# Fitting a minibinder to nucleoside-diphosphate kinase

The target is a bacterial nucleoside-diphosphate kinase, an enzyme that transfers phosphate between nucleotides. The site spans helices and loops, mixing hydrophobic patches with charged side chains.

Target sequence: MIKPDGVKRGLVGEIIRRIETAGLKVVALKMMTADEEQIRKHYPMSDQAWVDRLGDKGLGTFEEYDLDPVEFLGTSDRSQIGRQVAETLVGYMTSGPVVCMVIEGVQAIDMIRKLAGHTLPFKAEMGTIRGDFSVDSPGVANVEGRAIHNLFHASENPVEAANEVALWFSEADKQKYFRIDETLMYSKHY

The starting binder has 66 residues and three helices: GLSDDDEDHPYILMMMGMRRLARLRGLSDDELYDLYLAALAEYKRNRDRMSTKDFFQLLMAAIYNA

The predicted pose of the binder on its target:
Amino acid sequence: MIKPDGVKRGLVGEIIRRIETAGLKVVALKMMTADEEQIRKHYPMSDQAWVDRLGDKGLGTFEEYDLDPVEFLGTSDRSQIGRQVAETLVGYMTSGPVVCMVIEGVQAIDMIRKLAGHTLPFKAEMGTIRGDFSVDSPGVANVEGRAIHNLFHASENPVEAANEVALWFSEADKQKYFRIDETLMYSKHY
Amino acid sequence: GLSDDDEDHPYILMMMGMRRLARLRGLSDDELYDLYLAALAEYKRNRDRMSTKDFFQLLMAAIYNA
């Protein structure tokens, strides 16, 4: 999925180009503006256990960086921290149109994650999407928008990929075809 | 999902905290952005010597000293 900041910056074509040049096949593609209901299915914020796990990861981050969550966020409550992060994610992902994609290929999940680069923009390597296009250019949105935008979302594993595909696409949205180079590399592997 | 792919939440948390601290110090969002860009420039000049923790500590110190 290309996030709203990637769409607003006109990076859709370049991101798709990198995916296809890596030998990966695009089998579904749509642009849409997600509403809060769709985003709450993608980030299951109604699941209190999910919110609490997000807060626990946040507390672990404060511990890792030797920071006091009470000083930084005004709370050490995992549910409050998790909800603050979740609300920020909803605001980001509903701020404009997204481009959703289904990608097929050998190790597609791992390849897409390598193409995306590190989720922290300033640590992302050059040659990755986030490394080449990370937000440090003039004219990007206010500090809140500039600081948390990382252009792209990739599914982490096959289970997450299957759930996200079912959430954003129907079976009719997916296309079956062969790329010309696919016959040379992957013939008879369907 | 919020599995390992949601590793951008540590960055979100840190920037939420920095914004809160800046506001307590009476800094505008634009002033925080200028401090962020300065800290980022210092981090880029010193990548071999600065960790992620060091970057956030640098930015926090800049907010308190602004």

Every verdict on binding comes from a predicted score for the interface, and the structures too are computed rather than measured. Each trial mutates the parent, the best design so far, and is compared with it.

## Helix 1 and its surroundings

Problem: Binder Pro10, in helix 1, rests against target Thr61. What does p.Pro10Ile do in trial 1?

Solution: Predicted affinity increases, and the variant becomes the parent. Ile10 keeps target Thr61 and adds Lys57. Isoleucine probably helps by offering more nonpolar surface and the backbone NH that proline lacks.

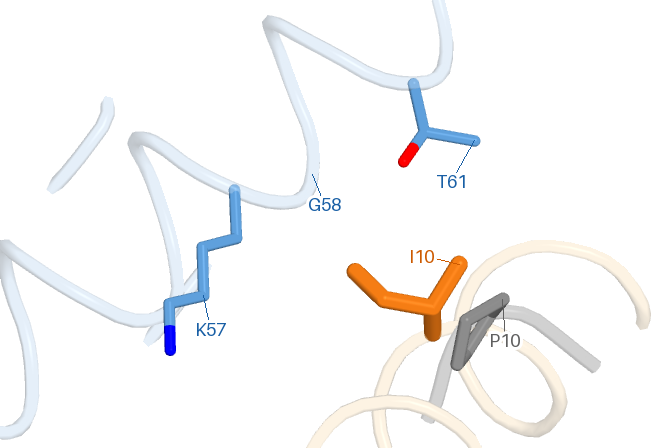
The mutation p.Pro10Ile, old side chain gray and new orange, with target Lys57, Gly58 and Thr61 in blue. Throughout, dashed lines are the polar contacts of just the one model drawn; the text counts only contacts that most of the models share.

Problem: Trial 2 combines p.Asp6Ser, p.Ile10Tyr, p.Arg19Asp and p.Asp29Pro. Binder Asp6 pairs with target Arg53 and Lys57, and Ile10 touches target Lys57 and Thr61; the other two lack steady contacts. What happens?

Solution: Predicted binding is far weaker, so the parent stays. No reliable pose emerges. Lost salt bridges, a bulky tyrosine or proline in helix 2 could each contribute.

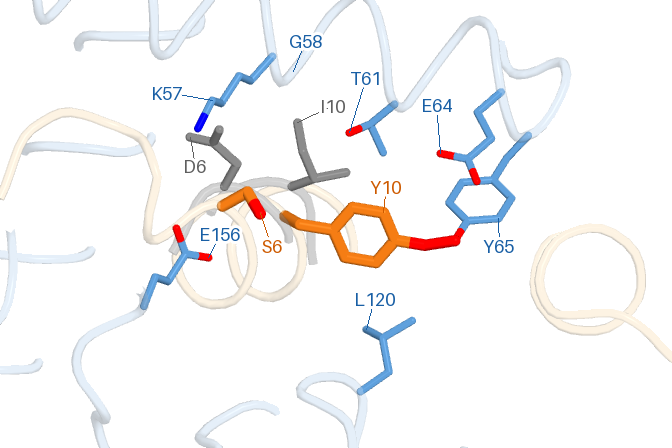
Binder p.Ile10Tyr and p.Asp6Ser near target Lys57, Thr61 and Tyr65.

Problem: Binder His9 touches target Tyr43, Leu54, Val85 and Leu89. Binder Tyr11 lies against target Leu120, Pro121, Phe122 and Ile148 and hydrogen-bonds to the Ala147 backbone. How does trial 3, p.His9Phe with p.Tyr11Phe, rank?

Solution: About the same, and neither is kept. Phe9 retains target Leu54 and Leu89, while Phe11 keeps most packing without the hydrogen bond. The ring may matter more than its hydroxyl.

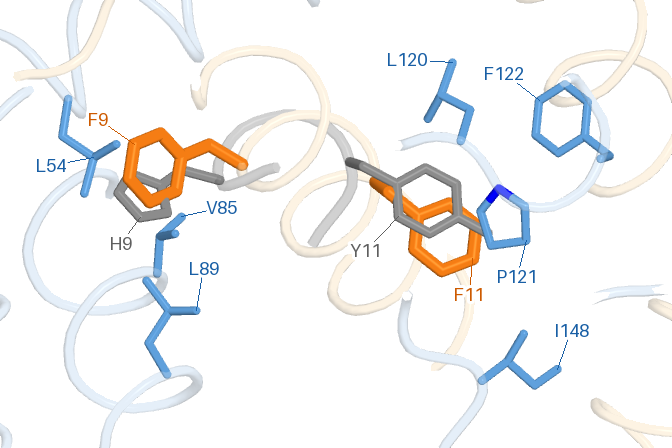
Binder p.Tyr11Phe and p.His9Phe with target Leu54, Leu89 and Phe122.

Problem: Trial 4 pairs p.Tyr11Val, at that same loop contact, with p.Tyr43Arg in helix 2, where the tyrosine meets target Phe122 and Lys123. What follows?

Solution: The variant ranks far lower and is dropped. It cannot be placed with confidence; losing two rings around target Phe122 is a plausible cause.

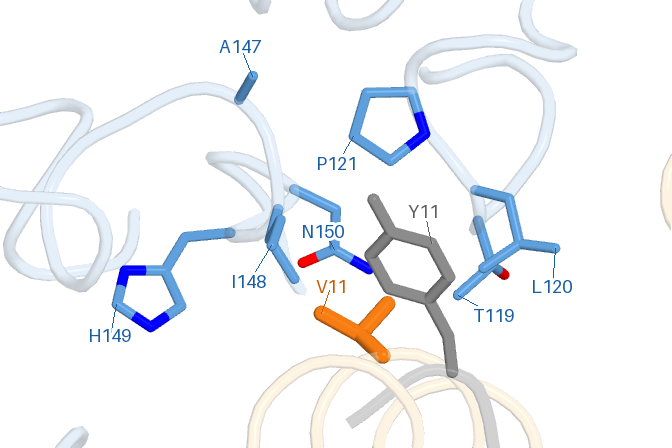
Binder p.Tyr11Val beside target Leu120, Pro121, Ala147 and Ile148.

Problem: Binder Leu13 nestles among target Gly58, Phe62, Leu73, Ile81 and Val85. How does p.Leu13Thr fare in trial 5?

Solution: It gives a poorer predicted binder, so leucine stays. Thr13 reaches only target Phe62 and Val85, suggesting that the smaller, more polar residue underfills the pocket in this parent.

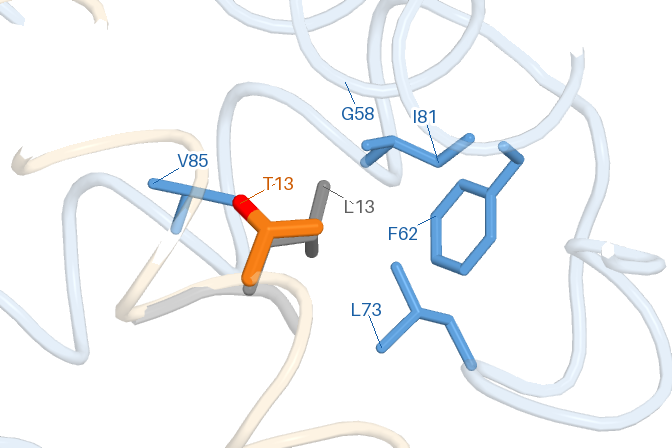
Binder p.Leu13Thr among target Phe62, Leu73 and Val85.

Problem: Binder Asp8 forms a salt bridge with target Lys3 and contacts Thr119 and Asn150. Binder Leu40, in helix 2, touches target Phe122 and Val135. What comes of p.Asp8Glu and p.Leu40Ser in trial 6?

Solution: Predicted binding is stronger, and both carry forward. Glu8 keeps the same partners, Ser40 only grazes target Phe122, and binder Lys44 and Arg47 gain contacts nearby. Binder Leu13 loses target Gly58, Phe62 and Leu73. A longer acid or a resettled helix 2 could explain the gain.

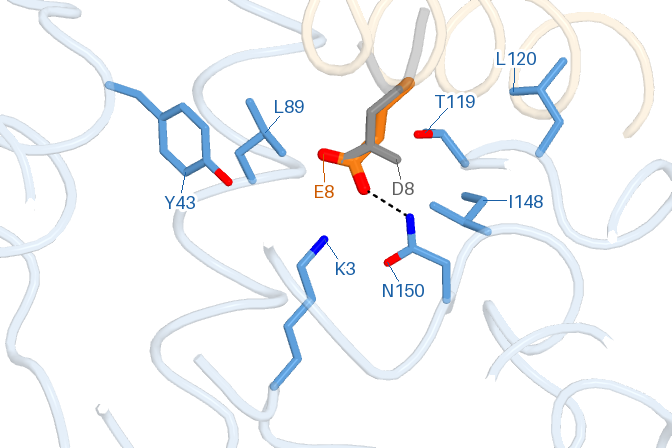
Binder p.Asp8Glu with target Lys3, Thr119 and Asn150.

Problem: Binder Asp5 hydrogen-bonds through its backbone to target Glu156, with its charge near that residue and Glu160. Does p.Asp5Glu matter in trial 7?

Solution: Predicted affinity is essentially unchanged, as is the parent. Glu5 preserves the bond and, presumably, the repulsion.

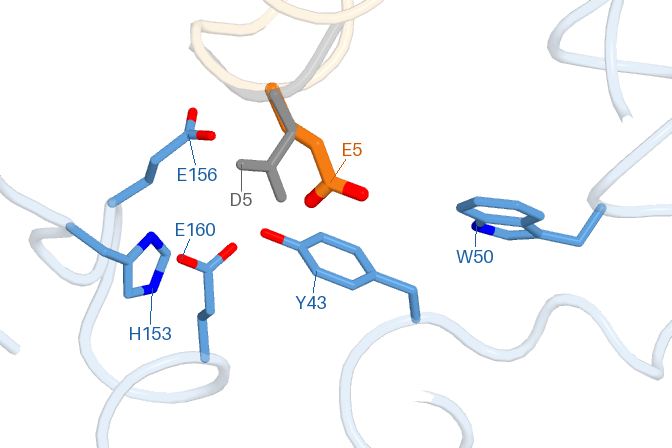
Binder p.Asp5Glu near target Glu156 and Glu160.

Problem: Trial 8 brings p.Leu13Val, p.Arg19Met, p.Leu21Pro and p.Lys53His. The old residues respectively touch target Ile81 and Val85, brush Glu144, meet Phe72, and contact Glu64 and Tyr65. Where does it rank?

Solution: Far lower, and it is discarded. With no trustworthy pose, the cause is uncertain, though proline could disrupt helix 1.

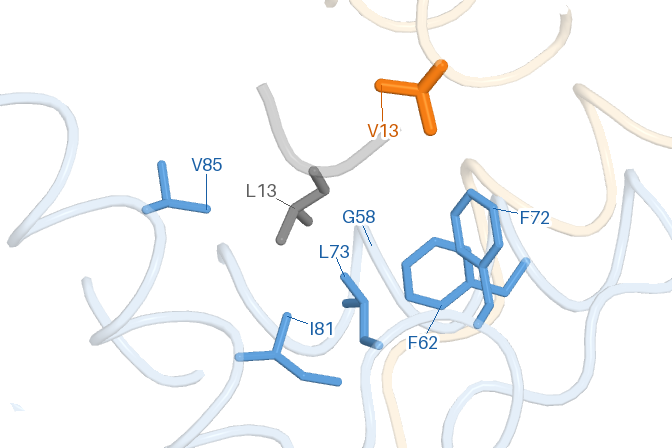
Binder p.Leu13Val, laid onto the parent's pose, with target Phe62, Ile81 and Val85.

## Helix 2 and the target's Phe122 region

Problem: Binder Tyr36 touches target Ala147, and binder Arg47, in a loop, hydrogen-bonds to the backbone of target Lys123 and Ala124. What do p.Tyr36Gly and p.Arg47Gln do in trial 9?

Solution: Predicted affinity decreases, and the parent stands. Gly36 hardly reaches the target, Gln47 has no steady partner, and binder Tyr11 loses target Ala147. Lost contacts and a more flexible helix may both count.

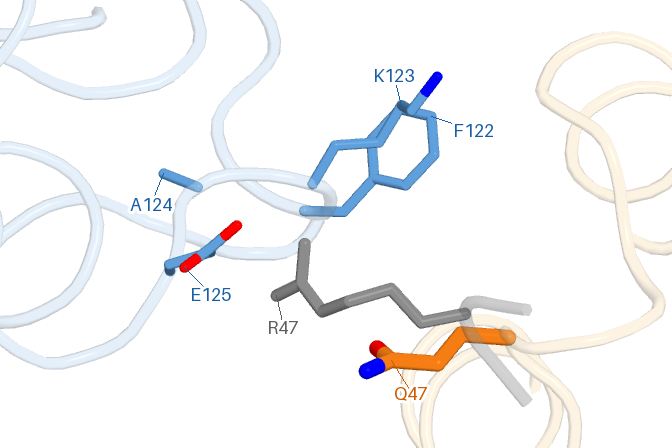
Binder p.Arg47Gln beside target Lys123, Ala124 and Glu125.

Problem: Binder Ser3 skims target Glu156, while binder Lys44 leans on target Phe122. How does trial 10, p.Ser3Thr with p.Lys44Gly, compare?

Solution: It roughly ties and is not adopted. Thr3 remains marginal and Gly44 loses the contact, which therefore seems dispensable.

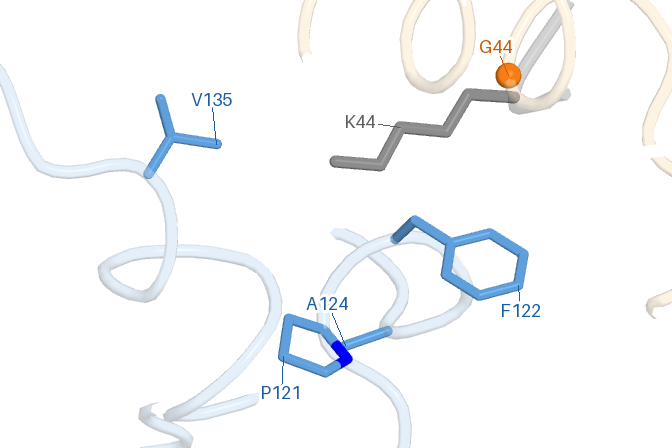
Binder p.Lys44Gly near target Pro121 and Phe122.

Problem: Binder Tyr43 sits against target Phe122 and Lys123. What is the effect of p.Tyr43Leu alone in trial 11?

Solution: The variant is inferior by the score, so tyrosine remains. Leu43 keeps target Phe122 but misses Lys123; a longer aromatic side chain probably covers this surface better.

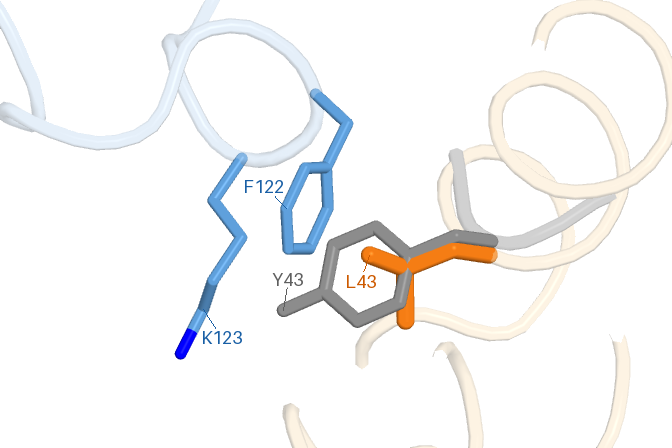
Binder p.Tyr43Leu with target Phe122 and Lys123.

## The charged edge and the hydrophobic pocket

Problem: Binder Asp4 pairs with target Arg113, and both it and binder Asp5 make backbone hydrogen bonds to target Glu156. What results from p.Asp4Phe and p.Asp5Arg in trial 12?

Solution: Predicted binding is weaker, and both are dropped. Phe4 scarcely meets target Glu156, while Arg5 engages target His42 and Glu164. The new interactions apparently fail to replace the old.

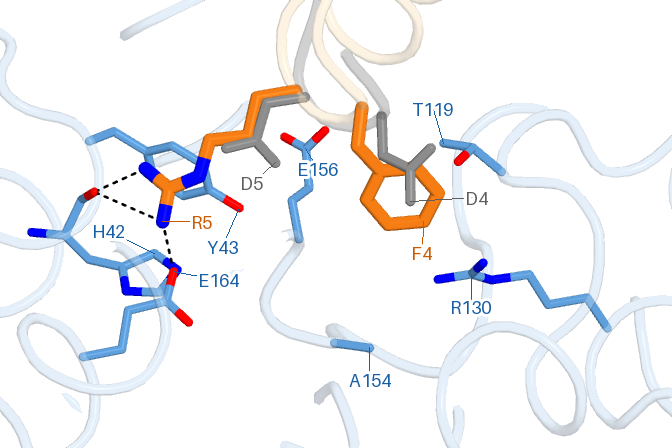
Binder p.Asp5Arg and p.Asp4Phe with target His42, Glu156 and Glu164.

Problem: Binder Leu13 now touches only target Ile81 and Val85. How does p.Leu13Thr fare on this parent, in trial 13?

Solution: It ranks about level and is not kept. Thr13 contacts target Phe62. Leucine is less engaged than in trial 5, so there is probably less to lose.

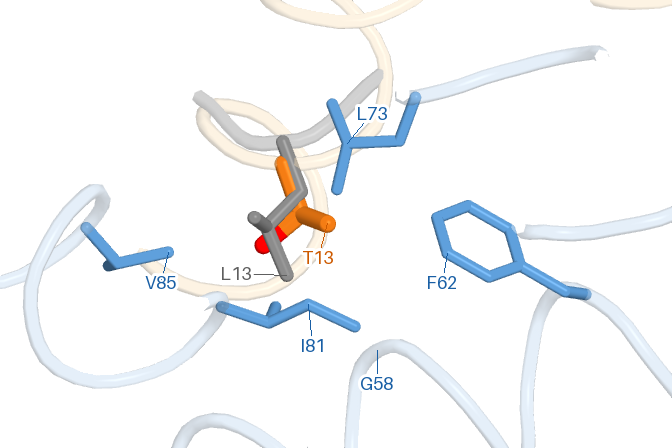
Binder p.Leu13Thr beside target Phe62, Ile81 and Val85.

Problem: Trial 14 puts p.Leu13Ile in the same pocket and p.Phe55Trp in helix 3, where phenylalanine meets target Phe122. Does the ranking move?

Solution: Not appreciably, and the parent stays. Ile13 adds target Gly58 and Phe62, and Trp55 keeps target Phe122. Contacts lost elsewhere may offset the additions.

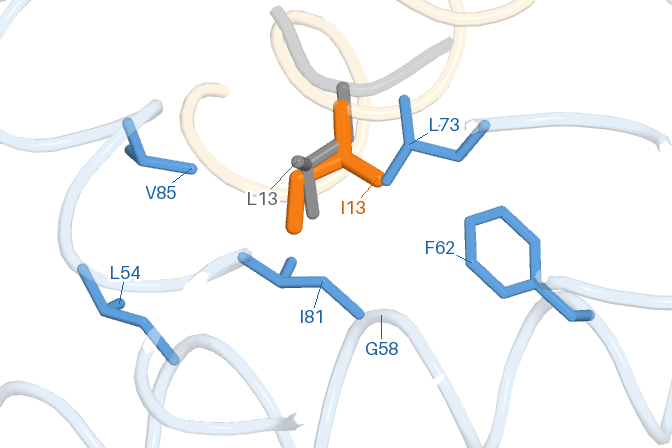
Binder p.Leu13Ile among target Gly58, Phe62, Ile81 and Val85.

## Contacts across the three helices

Problem: Binder Tyr33 lies against target Arg146, and binder Thr52 hydrogen-bonds to target Lys123. What do p.Tyr33Phe and p.Thr52Ile yield in trial 15?

Solution: A far poorer predicted binder, which is set aside. Phe33 shifts to target Ile148, Ile52 trades the hydrogen bond for wider packing, and binder Tyr11 loses target Phe122 and Ala147. Removing one or both hydroxyls may change how the binder sits.

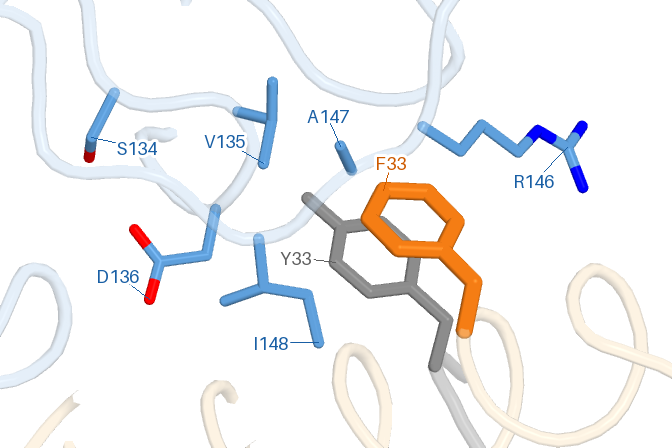
Binder p.Tyr33Phe near target Asp136, Arg146 and Ile148.

Problem: Binder Glu7 brushes target His118 and Leu120, while binder His9 touches target Trp50, Leu54, Val85 and Leu89. How do p.Glu7Gln and p.His9Tyr perform in trial 16?

Solution: The variant ranks higher and becomes the parent. Gln7 stays peripheral, and Tyr9 adds target Tyr43. Extra aromatic packing may help, though the removed charge could too.

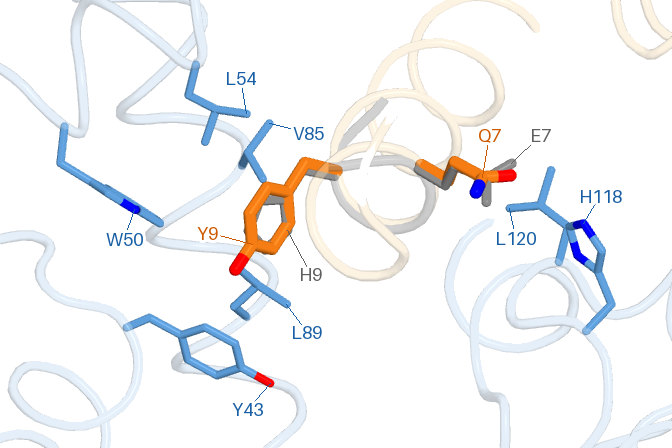
Binder p.His9Tyr and p.Glu7Gln with target Tyr43, Trp50 and His118.

Problem: Trial 17 reverses those mutations with p.Gln7Glu and p.Tyr9His, and adds p.Leu13Thr and p.Met60Ala. Binder Leu13 touches target Ile81 and Val85, and Met60, in helix 3, touches target Leu67. What is the net effect?

Solution: Predicted affinity increases, giving a new parent. Glu7 remains peripheral, His9 keeps target Leu54 and Leu89, Thr13 meets target Gly58, Leu73 and Val85, and Ala60 touches target Phe72. Only Ala60 separates this design from the trial 13 variant, which points to p.Met60Ala as helpful alongside Thr13. The smaller residue perhaps lets helix 3 settle closer.

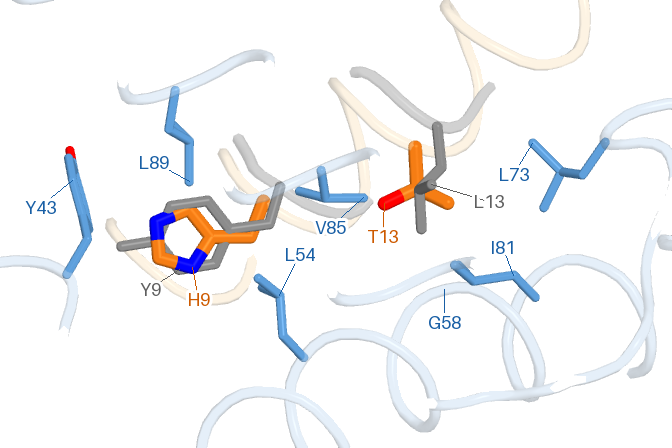
Binder p.Tyr9His and p.Leu13Thr with target Leu54, Leu73, Val85 and Leu89.

Problem: Binder Tyr11 spans target Leu120 through Phe122, Ala147 and Ile148; binder Met14 touches target Thr61, Phe62 and Tyr65. What happens with p.Tyr11Leu and p.Met14Gln in trial 18?

Solution: Predicted binding is weaker, and neither is retained. Leu11 reaches only target Leu120 and Pro121, and Gln14 loses target Thr61. Leucine seems too short to bridge the loops, and glutamine may be too polar for its aromatic neighbours.

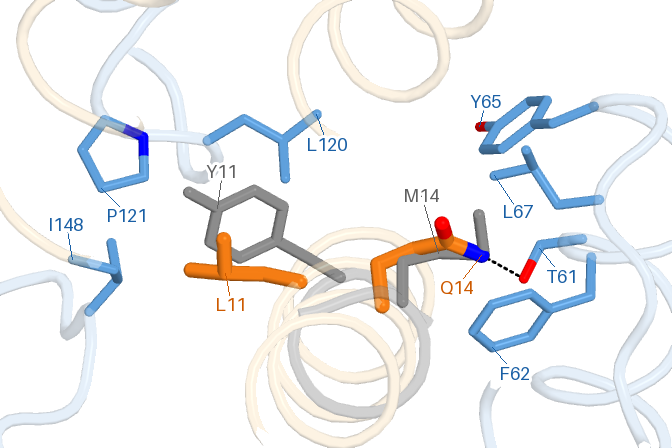
Binder p.Tyr11Leu and p.Met14Gln with target Phe62, Tyr65, Leu120 and Pro121.

## The whole interface

The best design comes from trial 17 and ranks far above the start, with a confidently predicted interface. It carries p.Asp8Glu, p.Pro10Ile, p.Leu13Thr, p.Leu40Ser and p.Met60Ala.

Final sequence: GLSDDDEEHIYITMMMGMRRLARLRGLSDDELYDLYLAASAEYKRNRDRMSTKDFFQLLAAAIYNA

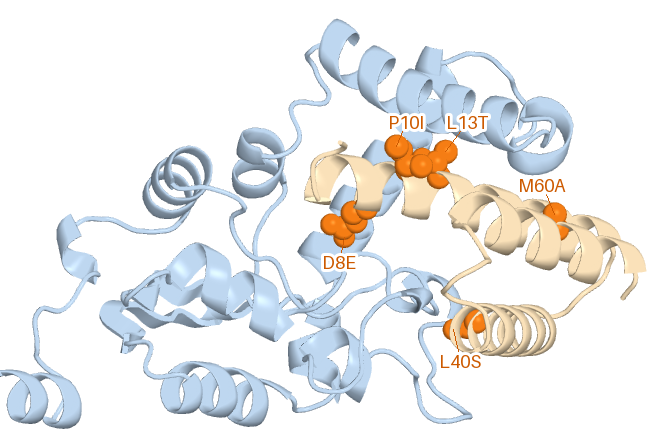
The final complex, target pale blue and binder pale orange, with side chains that differ from the start as orange spheres.

The predictions favor a helix 1 that begins acidic and continues largely hydrophobic. Acids at binder positions 4, 6 and 8 pair with target Arg113, Lys57 and Lys3. Position 9 accommodates several rings, isoleucine beats proline at 10, and Met14 lies against target Phe62 and Tyr65. Position 11 appears to need an aromatic ring bridging target Phe122 and Ile148, while the preference at 13 depends on the surrounding sequence.

Elsewhere on the binder, they favor Tyr43 against target Phe122 and a small residue at 60, at least alongside Thr13. Binder Tyr33, Tyr36, Arg47 and Thr52 look worth preserving, although each is tested only in a pair.

The lower-ranked variants suggest what to avoid: nonaromatic residues at binder positions 11 and 43, prolines within helices, and trading salt bridges or hydrogen bonds for hydrophobic bulk.